# Mutating a helical minibinder against RecX

The target is the regulatory protein RecX from Betaproteobacteria.

Target sequence: MTGSDHDAADPPKRRRAPTLSLKGRALKYLAAREHSRVELRRKLGPHAESAEEVERILDELESARLLSAQRFAESMVHRRGARYGAARVQAELAQHQLPAEVAREAVQALRETEFERAFALWSRRFGEPPVDATERARQSRFLMARGFSGDVIRRVLRGETPEPLPEG

Starting binder sequence: SEEDEKDMRILKEFYGLLQGLAVAATDARIEIKTAPDAGSKKGQEDLAEQINILGRILGMMAILREQMAAL

Predicted structure:
């Protein structure tokens, strides 16, 4: 009964974007970047009247394919994988409660590209194979701190070079 | 039929989403037109961000149109 009162009576600007529905807010978040369902739920919760309202909107956005666990995972793999090994990014992905198939596919992509990603990072930071055991330990610690696997690190440090990888 | 009624509800929801995106696109266009004429790096980054947001909104609209056409 009071819906029309908000159009006429309410003070201006202190109502924060008064035309922005909860759904409109969600769309602005997605316009900035991909989100996981967990992430969007957390952002919308403070602005919602109930948890059920949030879940309904999230269902609508997924049905419309505007919210996509798959695209979110691909985005994170691309962005985080440039700096970190597969295990580190996998742990970050796990925080988003992604569907098992989506998570598995993302982890597979991370592992398949891990050597090339490690080599690229190593090339920028060091650029030359280690000359002695002290330098090898130093370069190894750098890559380990970023979550690259021991097998990948050993391949990089022994001078193995990647094949050119077609960009997908 | 029940399938037709369900499809009409989904279309109505998607139309609401499209309207929300149109509002967001208008906001982004305003931000682009009123962005500071920055020689500053931050001003240039802010403008590039709004252009990217507008591009994503247009892509989201295309996704919606595909989903609506599939009904």
């Amino acid at each position: 009964m009071t819906g029309s009162d908000h159009d006429a009576a309410d003070p201006p600007k202190r109502r924060r974007a008064p035309t922005l529905s909860l759904k409109g807010r969600a769309l602005k978040y997605l316009a900035a970047r991909e989100h996981s369902r967990v992430e969007l739920r957390r952002k919308l919760g403070p602005h919602a009247e109930s948890a059920e309202e949030v879940e309904r909107i999230l269902d609508e956005l997924e049905s419309a394919r505007l919210l996509s666990a798959q695209r979110f995972a691909e985005s994170m793999v691309h962005r985080r994988g440039a700096r970190y090994g597969a295990a580190r990014v996998q742990a970050e992905l796990a925080q988003h409660q992604l569907p098992a198939e989506v998570a598995r596919e993302a982890v597979q992509a991370l592992r398949e590209t891990e050597f090339e990603r490690a080599f690229a990072l190593w090339s920028r930071r060091f650029g030359e194979p280690p000359v002695d055991a002290t330098e090898r330990a130093r370069q190894s610690r750098f890559l380990m701190a970023r979550g690259f696997s021991g097998d990948v690190i050993r391949r990089v440090l022994r001078g193995e070079t990647p094949e050119p990888l077609p960009e997908g | 039929s029940e399938e037709d009624e369900k499809d009409m509800r989904i279309l109505k929801e998607f139309y609401g989403l499209l309207q929300g995106l149109a509002v967001a696109a208008t906001d982004a266009r305003i931000e682009i037109k009123t962005a500071p004429d920055a020689g500053s790096k931050k001003g240039q980054e802010d403008l590039a961000e709004q252009i990217n947001i507008l591009g994503r909104i247009l892509g989201m609209m295309a996704i919606l149109r595909e989903q609506m056409a599939a009904l």

All structures and binding outcomes described here were computed, and none was measured.

## 1. I53A/R56Q/L64N

The first candidate changed three residues on the binder's second helix. Ile53 had grazed the target's Ala31 and Ala32, and Leu64 its Ala64 and Leu66. Arg56 had hydrogen-bonded to the target backbone at Leu30 and Ala31 and formed a salt bridge with Glu34.

The candidate came out far behind in the prediction, with no reliable placement on RecX. Glutamine lacks arginine's charge and reach, which made R56Q a plausible cause, but the mutations could not be separated.

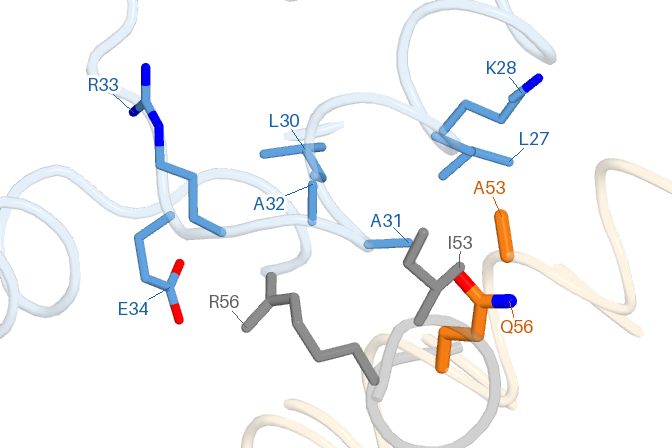
R56Q and I53A near the target's Leu30 through Glu34, with old side chains in gray, new ones in orange and target residues in blue. Throughout, dashed lines are the polar contacts of just the one model drawn; some don't hold up in repeat predictions, and the text doesn't count them.

## 2. I53F

The binder's Ile53, in glancing contact with the target's Ala31 and Ala32, became phenylalanine. This was predicted to weaken binding, and the mutation was dropped. The ring packed against both alanines and reached the target's Lys28, so added contact did not explain the result. An aromatic side chain may have been too bulky to sit comfortably there.

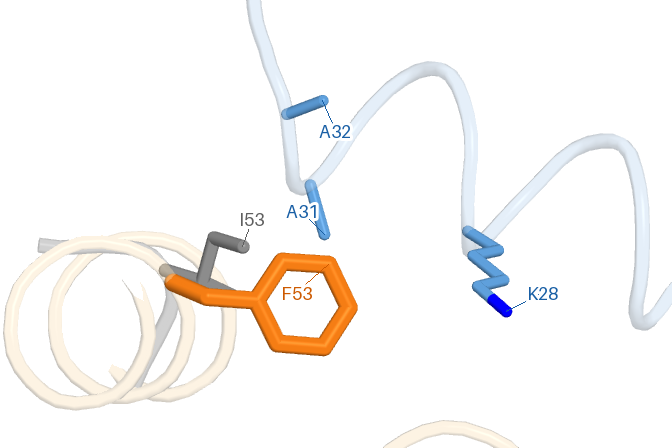
I53F beside the target's Lys28, Ala31 and Ala32.

## 3. E2P/D7E/E49R

None of the binder's Glu2, Asp7 and Glu49 had kept up any contact with RecX. Replacing them gave a predicted gain, and this candidate became the parent sequence.

The new residues also stayed off the target, so the contacts offered no explanation. Proline is often well suited to the start of a helix, and glutamate favors helices more than aspartate does. The fold may have benefited, though no single mutation could be credited.

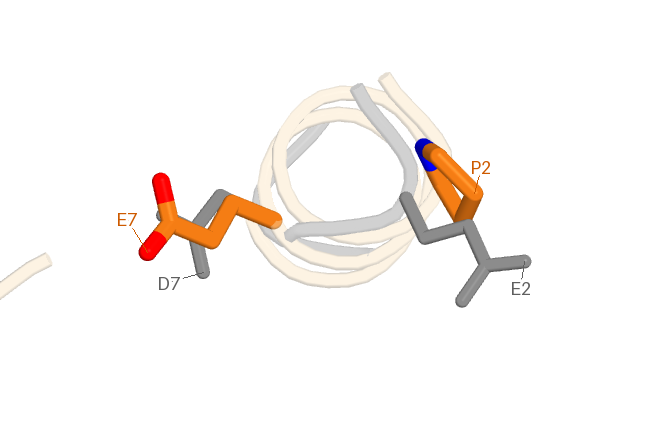
E2P and D7E, with no target residue near enough to be drawn.

## 4. R29I

Arg29, on the binder's first helix, likewise had no lasting contact with the target. With isoleucine there, the candidate came out far ahead in the prediction and became the parent sequence.

Ile29 did not engage RecX either, but contacts shifted earlier in the helix. The binder's Ile10 now packed on the target's Glu60, and its Leu11 on the target's Ala64, while Phe14 let go of the target's Ser63. The binder's Glu13 left the like-charged Glu60 and lay against the target's Lys23. The mutation probably acted indirectly, perhaps by changing how the binder's helices settled together.

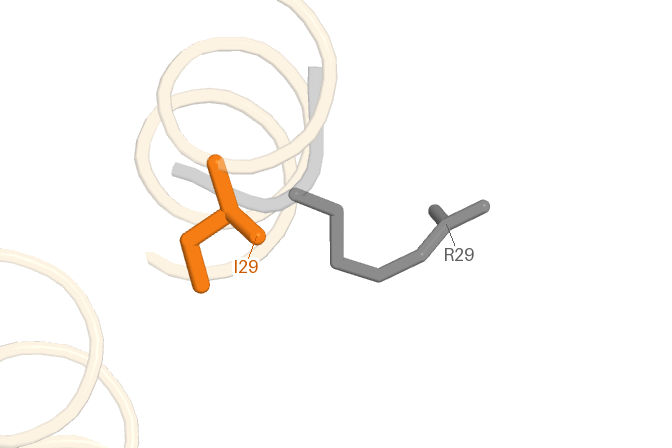
R29I, with the old binder laid onto the new pose and no target residue close enough to show.

## 5. L17K

The binder's Leu17 had rested on the target's Lys23, Gly24 and Leu27. Lysine left predicted binding about where it was, and the parent sequence was kept.

Lys17 still packed on Lys23 and Leu27 and added a hydrogen bond to the target's Ser21. Contact with Gly24 went, as did that between the binder's Met60 and the target's Ala31. Lysine's long aliphatic stem apparently stood in for much of the leucine.

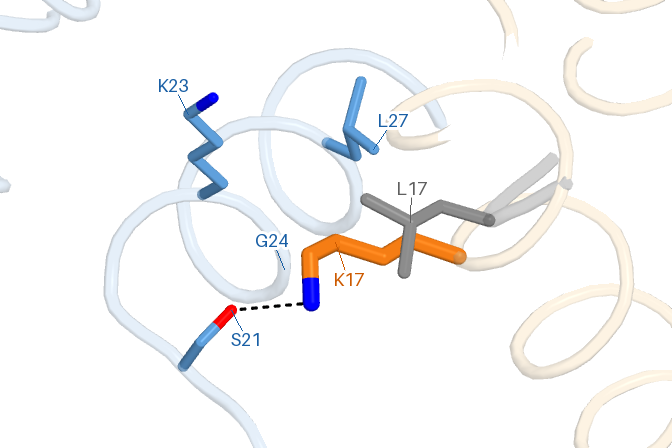
L17K among the target's Ser21, Lys23, Gly24 and Leu27.

## 6. I10Y/I53V/I63M

Three binder isoleucines changed together. Ile10 had touched the target's Glu60, Ile53 its Ala31, and Ile63 its Arg65 and Leu66. The prediction showed neither a real gain nor a loss, so none was carried forward.

Tyr10 and Val53 kept the same partners, and Met63 held only Arg65. The binder's Gln67 moved its hydrogen bond from the target backbone at Ser63 to Ala64. These positions seemed to allow some variety in shape.

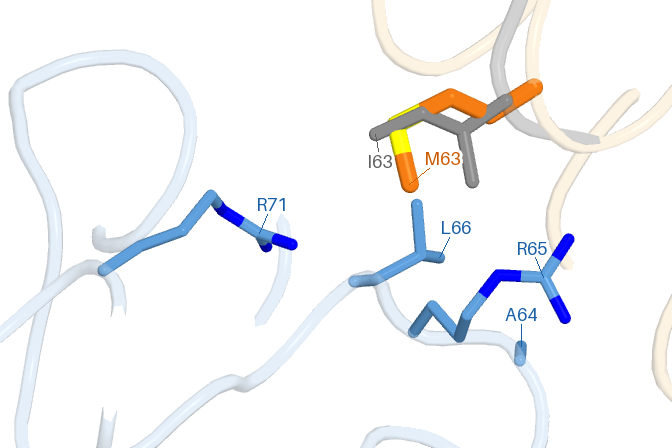
I63M near the target's Ala64, Arg65, Leu66 and Arg71.

## 7. L18E/R56H/L64Q

In the parent sequence, Leu18 packed on the target's Leu27, and Leu64 on its Leu66. The binder's Arg56 hydrogen-bonded to the target backbone at Leu30, Ala31 and Arg33 and paired with Glu34.

The result was a large predicted loss, without a dependable model of the complex. Polar groups had replaced both leucines at hydrophobic contacts, and histidine was probably too short to copy arginine. Any of these could have contributed.

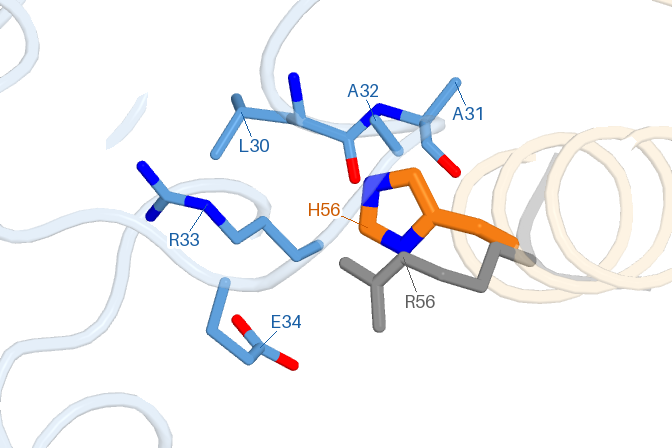
R56H by the target's Leu30 through Glu34, with the variant laid onto the parent's pose.

## 8. L11M/E13G/Q67M

The binder's Leu11 had touched the target's Ala64, and its Glu13 had made a salt bridge with the target's Lys23. Binder residue Gln67 had packed on the target's Ala64 and Arg65 and hydrogen-bonded to the backbone of Ser63.

Together the mutations were predicted to weaken binding greatly, and no convincing docked structure emerged. Glycine tends to destabilize a helix, so E13G was a reasonable suspect, though it was not isolated.

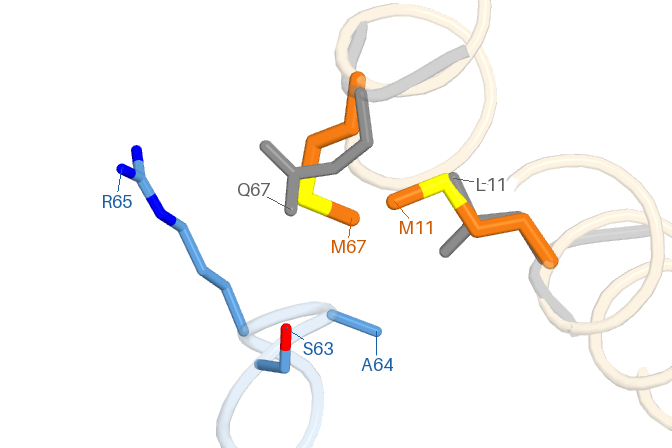
Q67M and L11M near the target's Ser63, Ala64 and Arg65, with the variant superposed on the parent's pose.

## 9. I53T

The binder's Ile53, which lay against the target's Ala31, became threonine. This candidate finished level with the parent sequence in the prediction and was not adopted.

Thr53 still packed on Ala31, and the binder's Gln67 gained a hydrogen bond to the target backbone at Ala64. Taken with the valine and phenylalanine results, this suggested that compact size mattered more here than hydrophobicity.

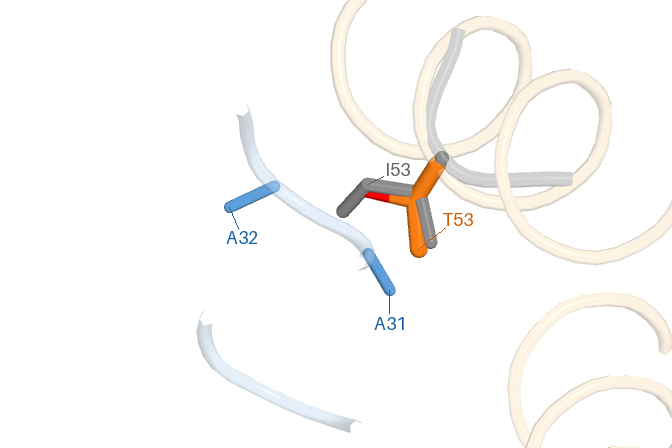
I53T next to the target's Ala31 and Ala32.

## 10. R56Y

This mutation replaced only the binder's Arg56, which had bonded to the target backbone at Leu30, Ala31 and Arg33 and to the carboxylate of Glu34. A large predicted loss followed, and the binder could not be positioned with confidence.

Arginine's guanidinium group can donate hydrogen bonds to the exposed carbonyls at the end of a helix while pairing with a nearby acid. Tyrosine cannot do both, which likely explained the loss. Losing this arginine might also have sufficed to account for candidates 1 and 7.

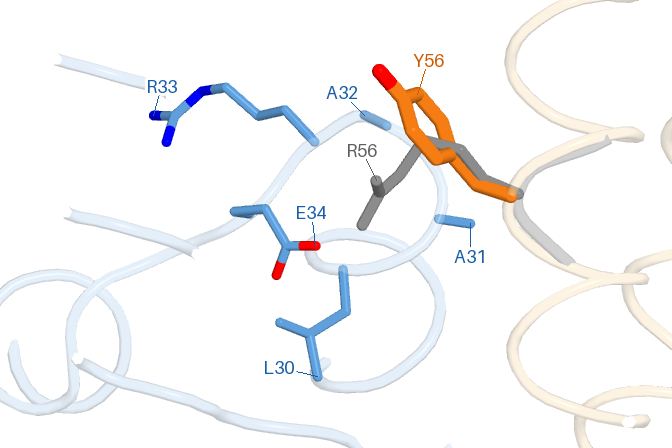
R56Y against the target's Leu30 through Glu34, with the variant placed on the parent's pose.

## 11. F14I

The binder's Phe14 had spanned the target's Lys23, Leu27, Glu60, Leu61, Ala64 and Leu66. Isoleucine made little difference to predicted binding, and the parent sequence stayed.

Ile14 touched only Leu27. The binder's Leu17 also lost the target's Gly24, and its Gln67 switched backbone partners from Ser63 to Ala64. The contacts did not explain why so much packing could go at so little cost.

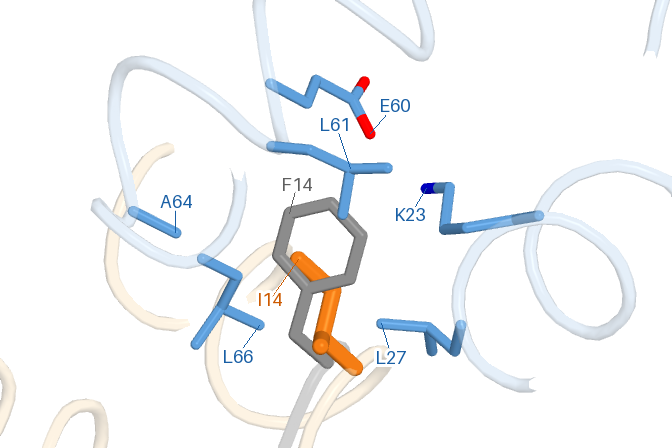
F14I facing the target's Lys23, Leu27, Glu60, Leu61, Ala64 and Leu66.

## 12. Q67M

The binder's Gln67, hydrogen-bonded to the target's Ser63 backbone and packed on Ala64 and Arg65, was now changed alone. The prediction was essentially unchanged, so glutamine was retained.

Methionine preserved the packing without the hydrogen bond, which therefore seemed dispensable. That pointed to L11M, E13G or the combination as the source of the loss in candidate 8.

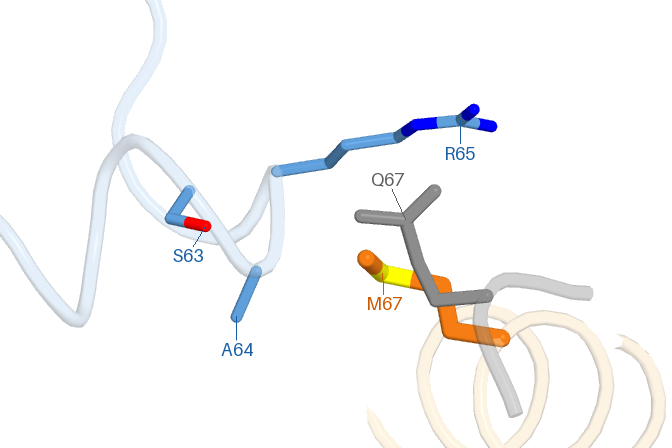
Q67M alongside the target's Ser63, Ala64 and Arg65.

## 13. E13R

This mutation reversed the charge of the binder's Glu13, the salt-bridge partner of the target's Lys23. The candidate came out about even in the prediction and did not replace the parent sequence.

Arg13 put a positive charge close to Lys23, apparently without penalty. The original ion pair may have been worth little, as is common where water can screen charges.

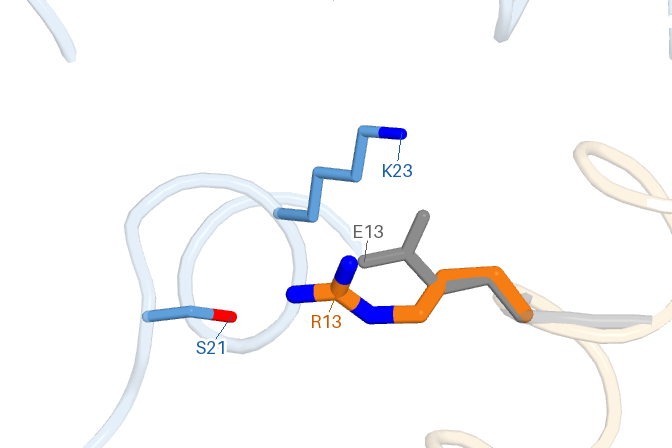
E13R near the target's Ser21 and Lys23.

## 14. E13R/L17Y/L21V

The same reversal opposite the target's Lys23 came with two more mutations. The binder's Leu17 had covered the target's Lys23, Gly24 and Leu27, and its Leu21 the target's Leu27 and Lys28. This candidate fell far behind in the prediction.

Arg13 only brushed Lys23, while Tyr17 kept leucine's partners and hydrogen-bonded to the target's Ser21. Val21 no longer held on to RecX, and the binder's Met60 lost the target's Ala31. Since E13R alone had been tolerated, the shortened side chain at binder position 21 looked a likely cause, although tyrosine's bulk could not be excluded.

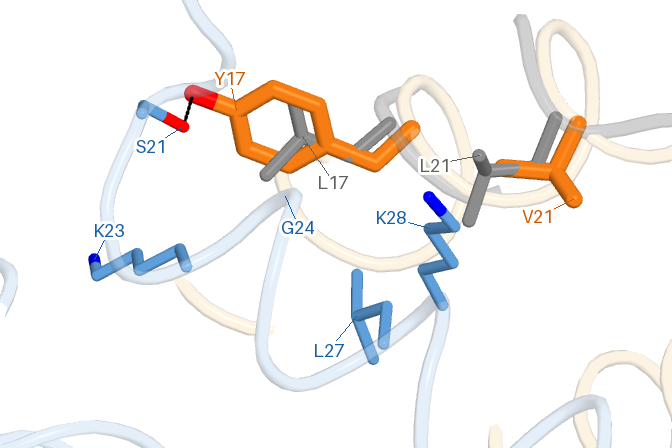
L17Y and L21V over the target's Ser21, Lys23, Gly24, Leu27 and Lys28.

## 15. F14L/L18K/R56I

The binder's Phe14 had covered the patch around the target's Leu27, Leu61 and Leu66, and Leu18 had also touched Leu27. Its Arg56 had held the target's Glu34 and the adjacent backbone.

Binding was predicted to weaken sharply, and no trustworthy complex was obtained. Isoleucine could make none of arginine's side-chain hydrogen bonds, and Lys18 brought charge to a hydrophobic contact. F14L seemed the least likely cause, given the tolerance for isoleucine there.

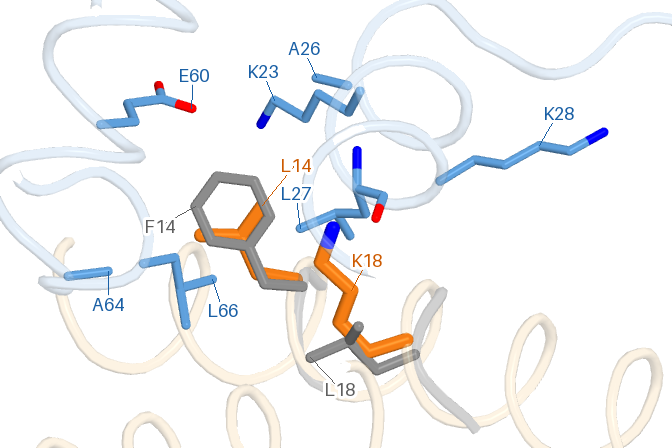
F14L and L18K near the target's Lys23, Leu27, Ala64 and Leu66, with the variant laid onto the parent's pose.

## 16. L18V/R56E/L64S

This candidate shortened the binder's Leu18 and Leu64, which had packed on the target's Leu27 and Leu66 respectively. It also reversed the charge of Arg56, the partner of the target's Glu34.

It came out far behind in the prediction, with its placement on RecX uncertain. Glu56 would be expected to repel Glu34 and could not donate hydrogen bonds to the backbone carbonyls. Any separate cost of the leucine mutations remained unknown.

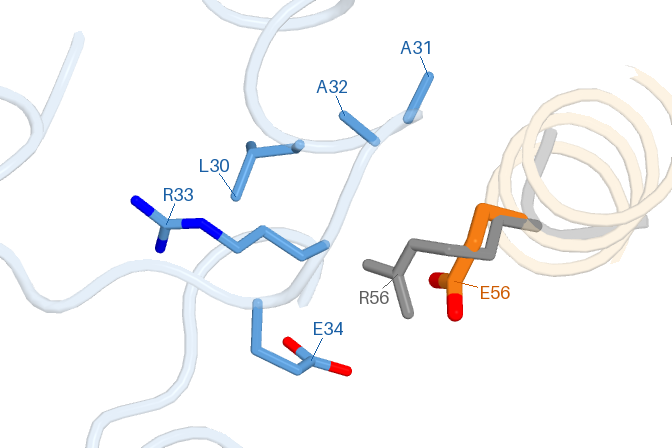
R56E beside the target's Leu30 through Glu34, with the variant overlaid on the parent's pose.

## 17. I10R

The binder's Ile10 had packed on the target's Glu60. Arginine brought no appreciable predicted change and was not kept.

Arg10 lay against Glu60 without forming a salt bridge, and the binder's Gln67 again traded the target's Ser63 backbone for that of Ala64. As with tyrosine earlier, the position seemed indifferent to side-chain chemistry.

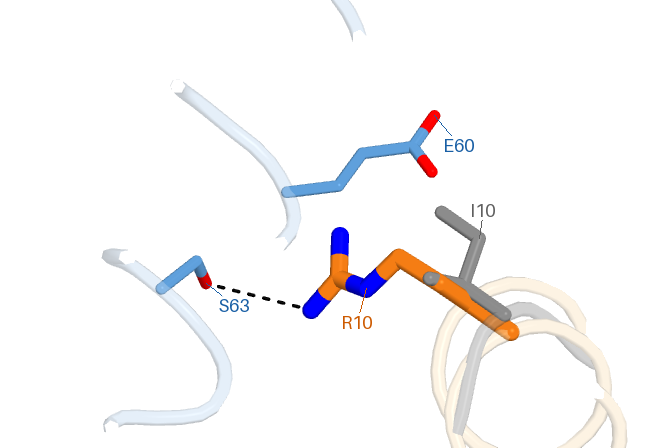
I10R by the target's Glu60 and Ser63.

## 18. L18F/M60F/L64F

Three binder residues became phenylalanine. Leu18 had touched the target's Leu27, Met60 its Leu30, Ala31 and Leu66, and Leu64 its Leu66. The outcome was a large predicted loss.

Phe18 added the target's Leu66 to its contacts and Phe64 added Ala64, but Phe60 kept only Leu66. Elsewhere, the binder's Leu11 lost the target's Ala64, Ile63 lost Arg65, and Gln67 lost its bond to Ser63. The rings together probably crowded the interface, though none was tested alone.

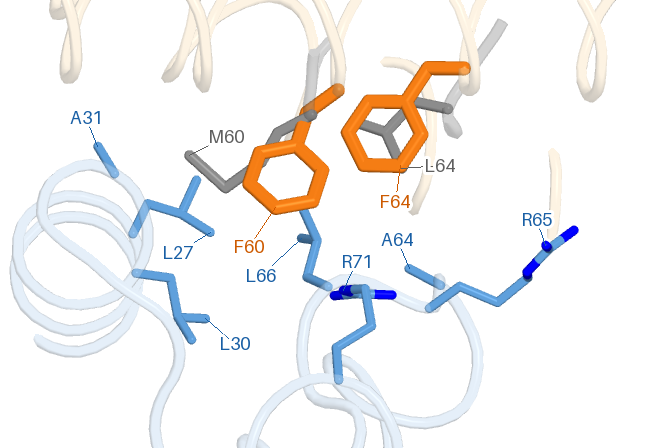
M60F and L64F near the target's Leu27, Leu30, Ala31, Ala64, Arg65 and Leu66.

## The final design and what RecX wants

Candidate 4 was the best overall, carrying E2P/D7E/R29I/E49R. It came out far ahead of the starting design in the prediction, with a confidently modelled interface, although none of its mutated residues touched the target steadily.

Final binder sequence: SPEDEKEMRILKEFYGLLQGLAVAATDAIIEIKTAPDAGSKKGQEDLARQINILGRILGMMAILREQMAAL

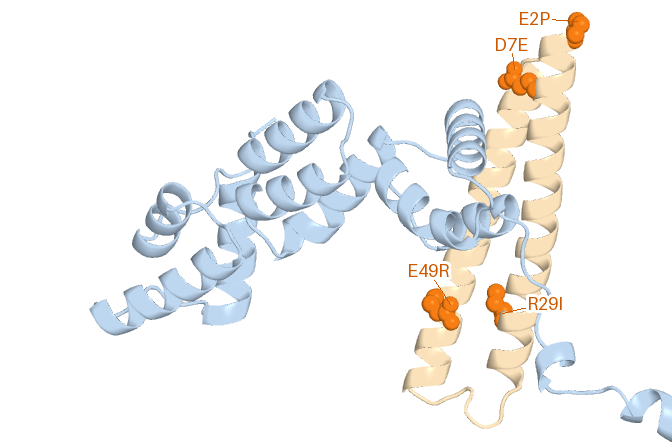
The final complex, with RecX in pale blue, the binder in pale orange and side chains that differ from the start as orange spheres.

Above all, the predictions favored arginine at binder position 56, bonding to the target's Glu34 and the backbone of Leu30, Ala31 and Arg33. Every candidate lacking it fell far behind, including the one that changed nothing else.

They also favored hydrophobic cover over the target's Leu27, Leu30, Ala31 and Leu66, supplied by the binder's Phe14, Leu17, Leu18, Leu21, Ile57, Met60 and Leu64. Position 14 accepted isoleucine and position 17 lysine. Leucine at 18, 21 and 64 and methionine at 60 were the safest choices, though these changed only in combinations, and Ile57 was never varied. Binder position 53 suited a compact side chain, while 10, 13, 63 and 67 tolerated substitutions without gain.

The changes to avoid were losing Arg56, putting phenylalanine at 53, crowding the hydrophobic face with several rings and, less certainly, placing glycine in the first helix. The predicted gains came from outside the contact surface, most clearly from isoleucine at binder position 29.